The binding site on this chalcone isomerase domain-containing protein from Alteromonadaceae posed a mixed chemical problem. A strand and loop presented aliphatic and aromatic side chains, while the neighboring helices and loops carried both acids and bases. A binder had to accommodate all of them on one small surface.

Target sequence: MADPVSELKKVGEAKLKVLFWDVYNSTLYSQTGEYQAEAFPQALKINYLRDIDAEDLIEKTKEEWKKLGIEQDTFSQWITMLTEIFPNIKKGDTLLLNVTENQQSEFFFNGKTIGTITDQTFGKSFLRIWLDENCSYPKVRNQLIGLNK

Starting design, a helical minibinder of 94 residues: NSLDNYSKEQLKESMIFLMAAIRYTIRKAEIKIFREEFIKKLKKFIEKYKQGNYDYLKSQVTKEELKEIKEDMRSLMSKETLEELKEEARKLAN

Here is the predicted structure of the unmutated complex.
């Protein structure tokens, strides 16, 4: 199976840690190895360090989009699609999103494609959860985009 | 990197800080499994604090981890919010 990040360059990496708990390691990739907002392709690889049910991934996604000011009518269709795509996570699993040059959003789970979302506004909106200036975890954002070296 | 050099007062106040930090994090956590872990940890800290067992903290966190948690919480909360949560933690633990 082709690895979508094999032709991309790493921009940065970060661990999400909440108090005593490691949640995941993450890596951002781009065409150039530098971050530019809305310069695609961009890929985000998440290596999970804890078990997380698909329902919890969905609930967290909803919460983060609400915090970013995205309206429920906009994200409800995306949530329906994600409910069909997202797996239950076990520690050690990898979830990868590749937002292609044409802004198609390809999801891979442990190296296997699990779905594609063709709505061209979805991928950038999903990446905003980590990359928006007002995201929930600014330390993670800064490390992912290469600012905290 | 152990807390062995902390006085009883330092251990006591650090436990209060961590209980406040956990309550803050519970407010923000939406993932069910992590919320349950946070609540369980908070209850254990309250139990140990009420028993006067401040040495319990030494088994839960290294000095470096405690420092990192304190830095993170001070950057995420206003001074007033942090002090309010610490006071609430003192009330719950006594």
């Amino acid at each position: 199976m082709a690895d979508p990040v094999s032709e991309l360059k790493k921009v940065g990496e970060a661990k999400l840690k909440v108090l005593f708990w490691d949640v995941y390691n993450s890596t951002l990739y781009s065409q150039t190895g530098e971050y530019q907002a809305e310069a695609f392709p961009q890929a985000l690889k998440i290596n999970y360090l804890r078990d997380i049910d698909a329902e919890d991934l969905i609930e967290k996604t909803k919460e983060e989009w609400k915090k970013l000011g995205i309206e429920q009518d906009t994200f409800s269709q995306w949530i329906t699609m994600l409910t069909e795509i997202f797996p239950n996570i076990k520690k050690g699993d990898t979830l990868l999103l590749n937002v292609t040059e044409n802004q198609q959003s390809e999801f891979f789970f442990n190296g296997k494609t699990i779905g594609t979302i063709t709505d061209q506004t979805f991928g950038k909106s999903f990446l905003r959860i980590w990359l928006d200036e007002n995201c929930s975890y600014p330390k993670v954002r800064n490390q992912l985009i290469g600012l905290n070296k | 990197n152990s807390l062995d050099n902390y006085s009883k007062e330092q251990l006591k106040e650090s436990m209060i800080f961590l209980m406040a930090a956990i309550r803050y994090t519970i407010r923000k956590a939406e993932i069910k499994i992590f919320r349950e872990e946070f609540i369980k940890k908070l209850k254990k800290f309250i139990e140990k604090y009420k028993q006067g067992n401040y040495d319990y903290l030494k088994s839960q966190v290294t000095k470096e981890e405690l420092k990192e948690i304190k830095e993170d919480m001070r950057s995420l909360m206003s001074k007033e919010t942090l002090e309010e949560l610490k006071e609430e933690a003192r009330k719950l633990a006594n």

All structures and outcomes described here were predicted by a model, and none was measured. Each step made one or more replacements in the baseline, meaning the best design up to that point.

## Step 1: A21K

Ala21, in the binder's first helix, only grazed the target's Leu19. Replacing it with lysine was predicted to impair binding severely. The variant could not be placed reliably on the target, so its contacts were unknown, but a long, charged side chain probably fitted poorly beside that leucine.

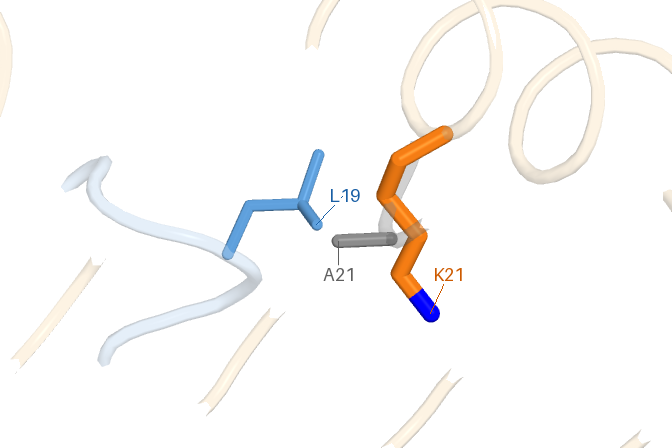
A21K beside target Leu19, with the old side chain in gray, the new one in orange and the target in blue. Only one of the repeated predictions is pictured each time, with dashes for its possible hydrogen bonds; some don't hold up in repeat predictions, and the text doesn't count them.

## Step 2: L18M

Leu18, also in the binder's first helix, rested against the target's Phe20. With methionine there, the design scored below the baseline. No dependable pose emerged, although one possibility is that branched leucine supported the ring better than flexible methionine could.

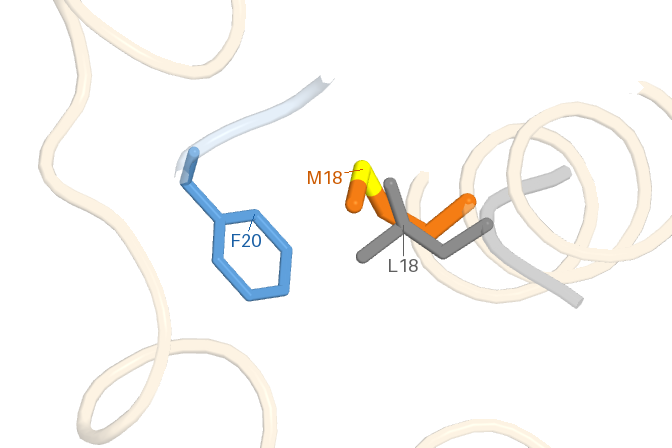
L18M beside target Phe20.

## Step 3: F34L/F38A/S75H

In the binder's second helix, Phe34 touched target Val23, Arg50 and Ile52, while Phe38 touched target Val18 and Trp21. Ser75, in the fourth helix, had no stable partner. The three replacements together outperformed the starting design in silico and were carried forward.

Leu34 now met target Trp21 and Arg50, Ala38 still reached Trp21, and His75 remained unengaged. Binder Lys32 gained a backbone hydrogen bond to target Asp56. Smaller side chains may have let the helix settle around the tryptophan, though no single replacement could be credited.

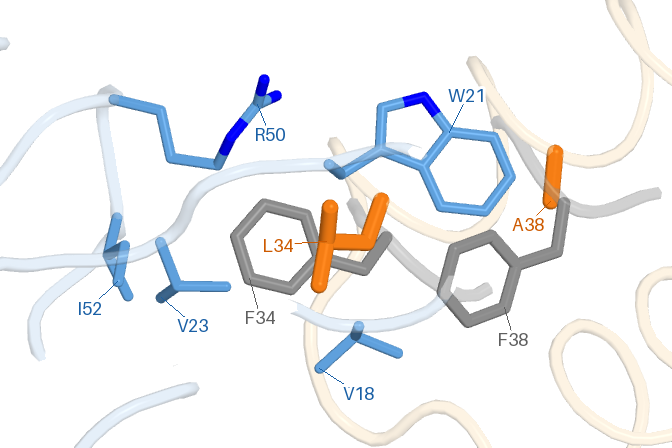
F34L/F38A with target Val18, Trp21, Val23, Arg50 and Ile52.

## Step 4: K41V/I69E/D72A

Lys41, in the binder's second helix, lay against target Phe20 and Trp21. In the fourth helix, Ile69 touched target Leu19 and Asp72 formed a salt bridge with target Lys139. Predicted binding was much weaker after these replacements, and no reliable pose was found. Placing an acid beside a leucine and removing a charge pair were both plausible costs.

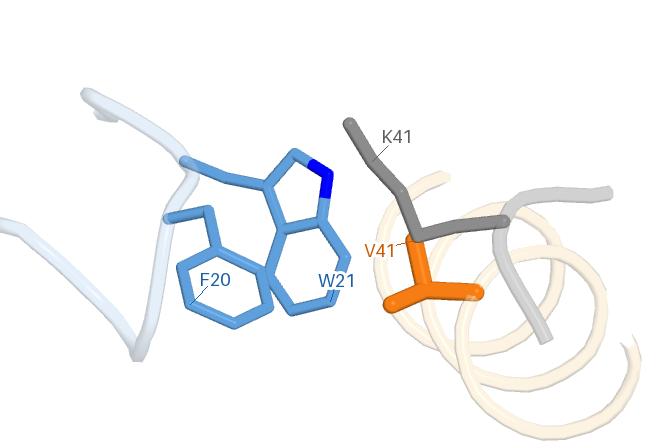
K41V with target Phe20 and Trp21.

## Step 5: K41G

This step changed only binder Lys41, removing the side chain that lay on target Phe20 and Trp21. The replacement was computed to be strongly unfavorable. Gly41 made no lasting contact, and the binder also lost its backbone hydrogen bond to target Asp56 and a salt bridge from Glu71 to target Lys139. Glycine probably left the rings uncovered and may also have loosened the helix.

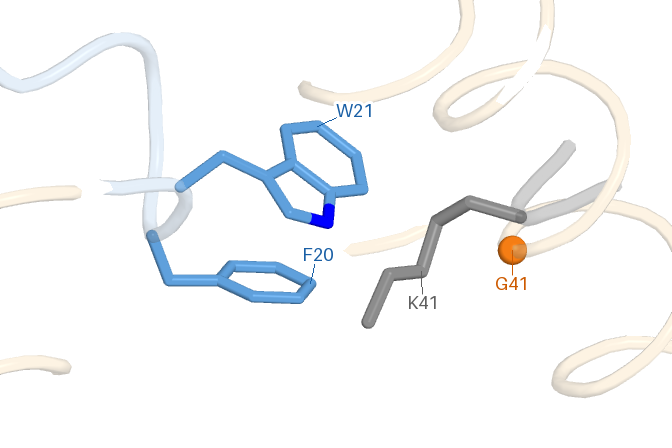
K41G with target Phe20 and Trp21.

## Step 6: E30P/E68D/M73E

The binder's loop residue Glu30 touched target Glu59, Lys60 and Glu63, pairing with the lysine but sitting near the like charge of Glu63. In the fourth helix, Glu68 scarcely reached target Lys139, and Met73 leaned on target Leu19. The variant scored far above the baseline and took its place.

Pro30 kept the contacts with target Glu59 and Lys60, Asp68 formed a salt bridge with target Lys139, and Glu73 still touched target Leu19. Binder Lys32 added a salt bridge to target Asp56, while binder His75 met target Ser136 and hydrogen-bonded to the backbone of Cys135. Reduced repulsion, a stiffer loop and a better-placed acid could all have contributed.

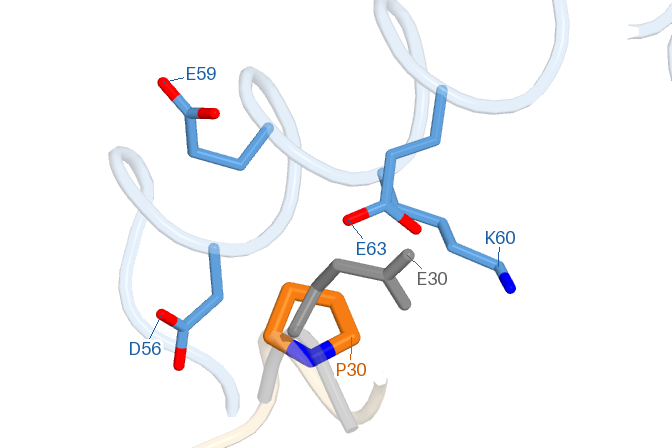
E30P with target Asp56, Glu59, Lys60 and Glu63.

## Step 7: E65F

Glu65, in the binder's fourth helix, brushed the target's Lys17. Phenylalanine at this position underperformed in silico. The new ring reached target Leu19 and Phe20, but binder Thr25 and Glu73 came off Leu19, and binder His75 lost its hydrogen bond. The added hydrophobic contact apparently came at the expense of existing interactions.

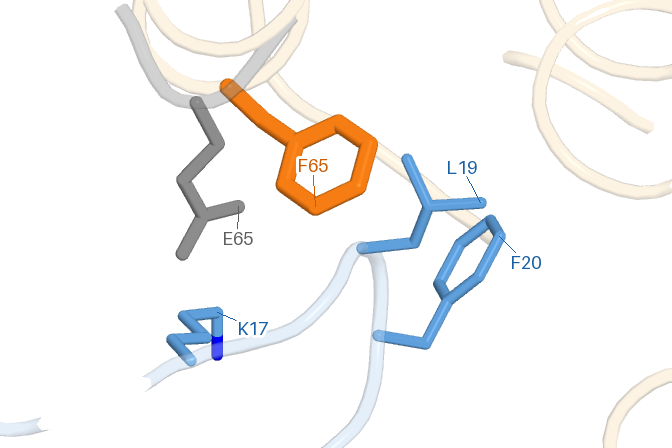
E65F with target Lys17, Leu19 and Phe20.

## Step 8: L34Q/A38G/F45Y

Along the binder's second helix, Leu34 contacted target Val18 and Trp21, Ala38 sat on the same tryptophan, and Phe45 met target Phe20. Replacing all three was predicted to impair binding greatly.

Gln34 retained only the tryptophan, Gly38 and Tyr45 hardly reached their partners, and binder Lys41 slipped off target Trp21. Added polarity and a more flexible backbone likely undermined this nonpolar face, though their shares could not be separated.

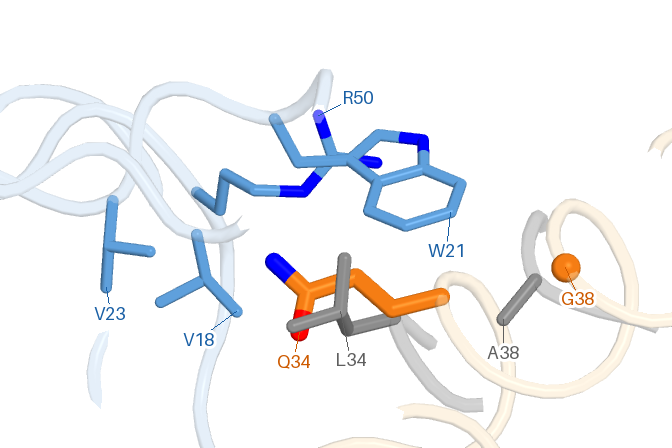
L34Q/A38G with target Val18, Trp21, Val23 and Arg50.

## Step 9: E37A/D68E/H75K

Glu37, in the binder's second helix, hydrogen-bonded to target Trp21 and paired with target Arg50. Binder Asp68 paired with target Lys139, and binder His75 engaged target Cys135, Ser136 and Pro138. The triple replacement scored far below the baseline.

Ala37 still touched the tryptophan but made neither polar interaction, and Glu68 and Lys75 had no steady partners. Binder Leu76 also left target Ser136 and Tyr137. Binder Asp72 took over the salt bridge to target Lys139, which seemingly could not offset these losses.

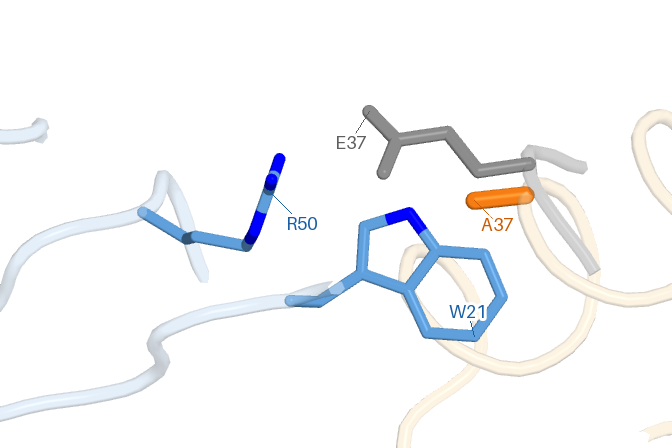
E37A with target Trp21 and Arg50.

## Step 10: E37K/Q60M/L76F

Binder Glu37, the partner of target Trp21 and Arg50, was changed along with Gln60 in the third helix, which skimmed target Phe20, and Leu76 in the fourth, which lay on target Ser136 and Tyr137. The combination was computed to be highly unfavorable.

Met60 and Phe76 kept much the same contacts as their predecessors. Lys37 stayed on the tryptophan but put a positive charge near the arginine. That reversal was the likeliest cause, although it was not tested alone.

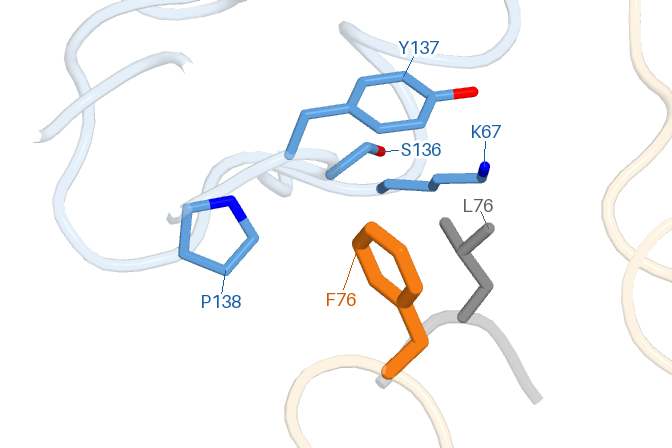
L76F with target Lys67, Ser136, Tyr137 and Pro138.

## Step 11: I31M/L34M/H75E

The binder's loop residue Ile31 touched target Ile52, its Leu34 covered target Val18 and Trp21, and its His75 bonded to the backbone of target Cys135. With these three replaced, predicted binding was weaker.

Met31 extended to target Asp56 and Lys60, Met34 traded target Trp21 for Val23, and Glu75 merely grazed target Lys139. The salt bridges from binder Lys32 and Asp68 disappeared, so lost polar interactions may have outweighed the wider reach of Met31.

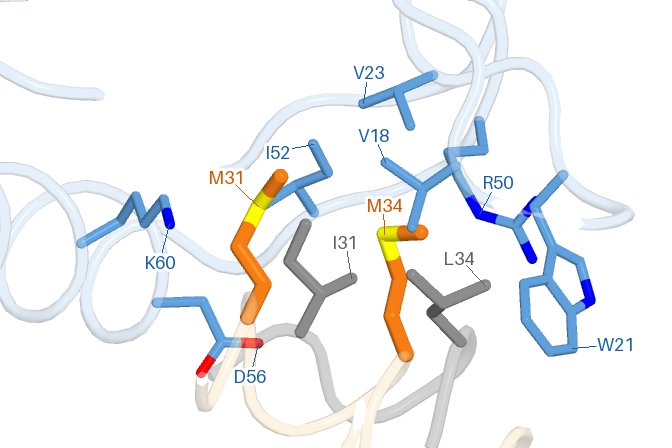
I31M/L34M with target Val18, Trp21, Val23, Arg50, Ile52, Asp56 and Lys60.

## Step 12: L34F

Binder Leu34, resting on target Val18 and Trp21, was returned to phenylalanine. The variant scored about level with the baseline, and leucine stayed. The ring touched the same residues, suggesting that either hydrophobic side chain sufficed in this background.

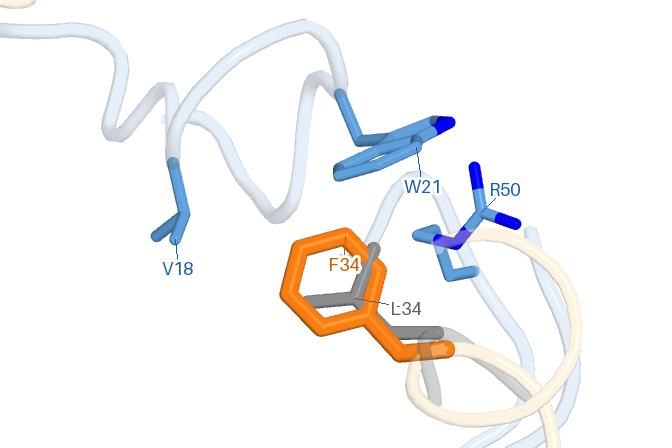
L34F with target Val18, Trp21 and Arg50.

## Step 13: K41T

Threonine took the place of binder Lys41, which lay across target Phe20 and Trp21. Predicted binding was essentially unchanged, and the baseline kept lysine. Thr41 touched both rings. Read alongside the glycine result, this implied that the position needed a side chain for packing more than it needed a charge.

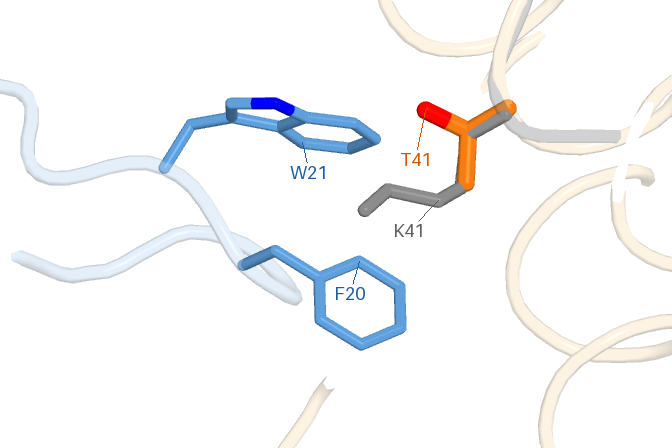
K41T with target Phe20 and Trp21.

## Step 14: A29N

Ala29, in the loop after the binder's first helix, had no consistent contact with the target. Asparagine there was predicted to improve binding and entered the baseline. Asn29 only brushed target Val18, so the contacts did not explain the gain.

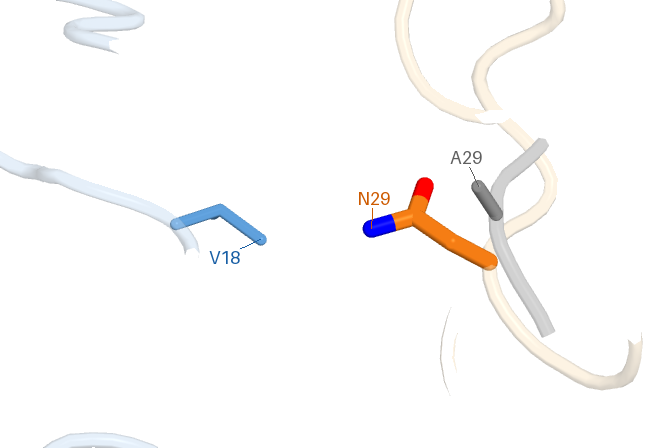
A29N beside target Val18.

## Step 15: P30Y/I33N/L34E

Binder Pro30 sat against target Glu59 and Lys60. In the second helix, Ile33 lightly touched target Asp51, and Leu34 covered target Val18, Trp21 and Val23. The variant underperformed in silico by a wide margin.

The binder shifted, leaving Tyr30 without a stable partner and Asn33 still marginal. Glu34 formed a salt bridge with target Arg50, while binder Ile31 lost target Ile52 and Asp56. The new charge pair probably could not repay the lost nonpolar packing.

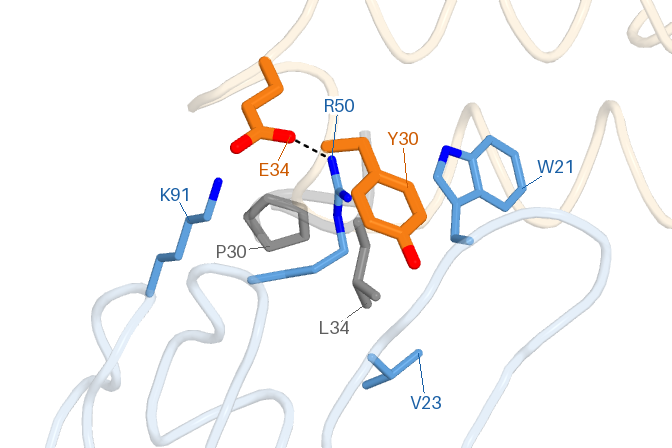
P30Y/L34E with target Trp21, Val23, Arg50 and Lys91, the old binder superimposed on the new pose.

## The final design and what the target wants

The best design was the baseline from step 14, which carried A29N/E30P/F34L/F38A/E68D/M73E/S75H. It scored far above the starting design, and its interface was predicted with confidence.

Final sequence: NSLDNYSKEQLKESMIFLMAAIRYTIRKNPIKILREEAIKKLKKFIEKYKQGNYDYLKSQVTKEELKDIKEDERHLMSKETLEELKEEARKLAN

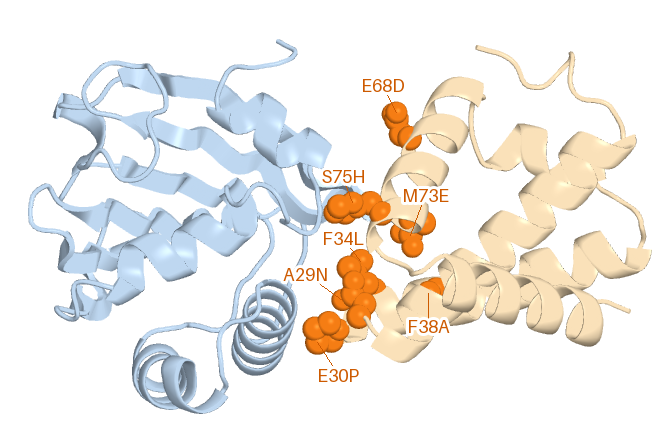
The final complex, with the target in pale blue, the binder in pale orange and side chains that differ from the start as orange spheres.

The predictions favored close packing around the target's Leu19, Phe20 and Trp21. Binder Leu18, Ile22, Thr25, Phe45, Val61 and Ile69 covered the leucine and phenylalanine. Around the tryptophan, the better designs had leucine or phenylalanine at binder position 34, glutamate at 37, alanine at 38, and lysine or threonine at 41.

At the edges, the predictions favored binder Pro30 and Ile31 against the target's charged helix, with binder Lys32 pairing with target Asp53 and Asp56. On the other flank, binder Asp68 paired with target Lys139, while binder His75 and Leu76 held the target loop from Cys135 to Tyr137. Many of these preferences rested on grouped replacements or on modelled contacts alone.

The changes to avoid, as computed, were lysine at binder position 21, methionine at 18 and glycine on the contact face of the second helix. Polar residues at 34 and loss of the acid at 37 also appeared only in poorer variants. A new ring or salt bridge was no predicted advantage when established packing was lost along with it.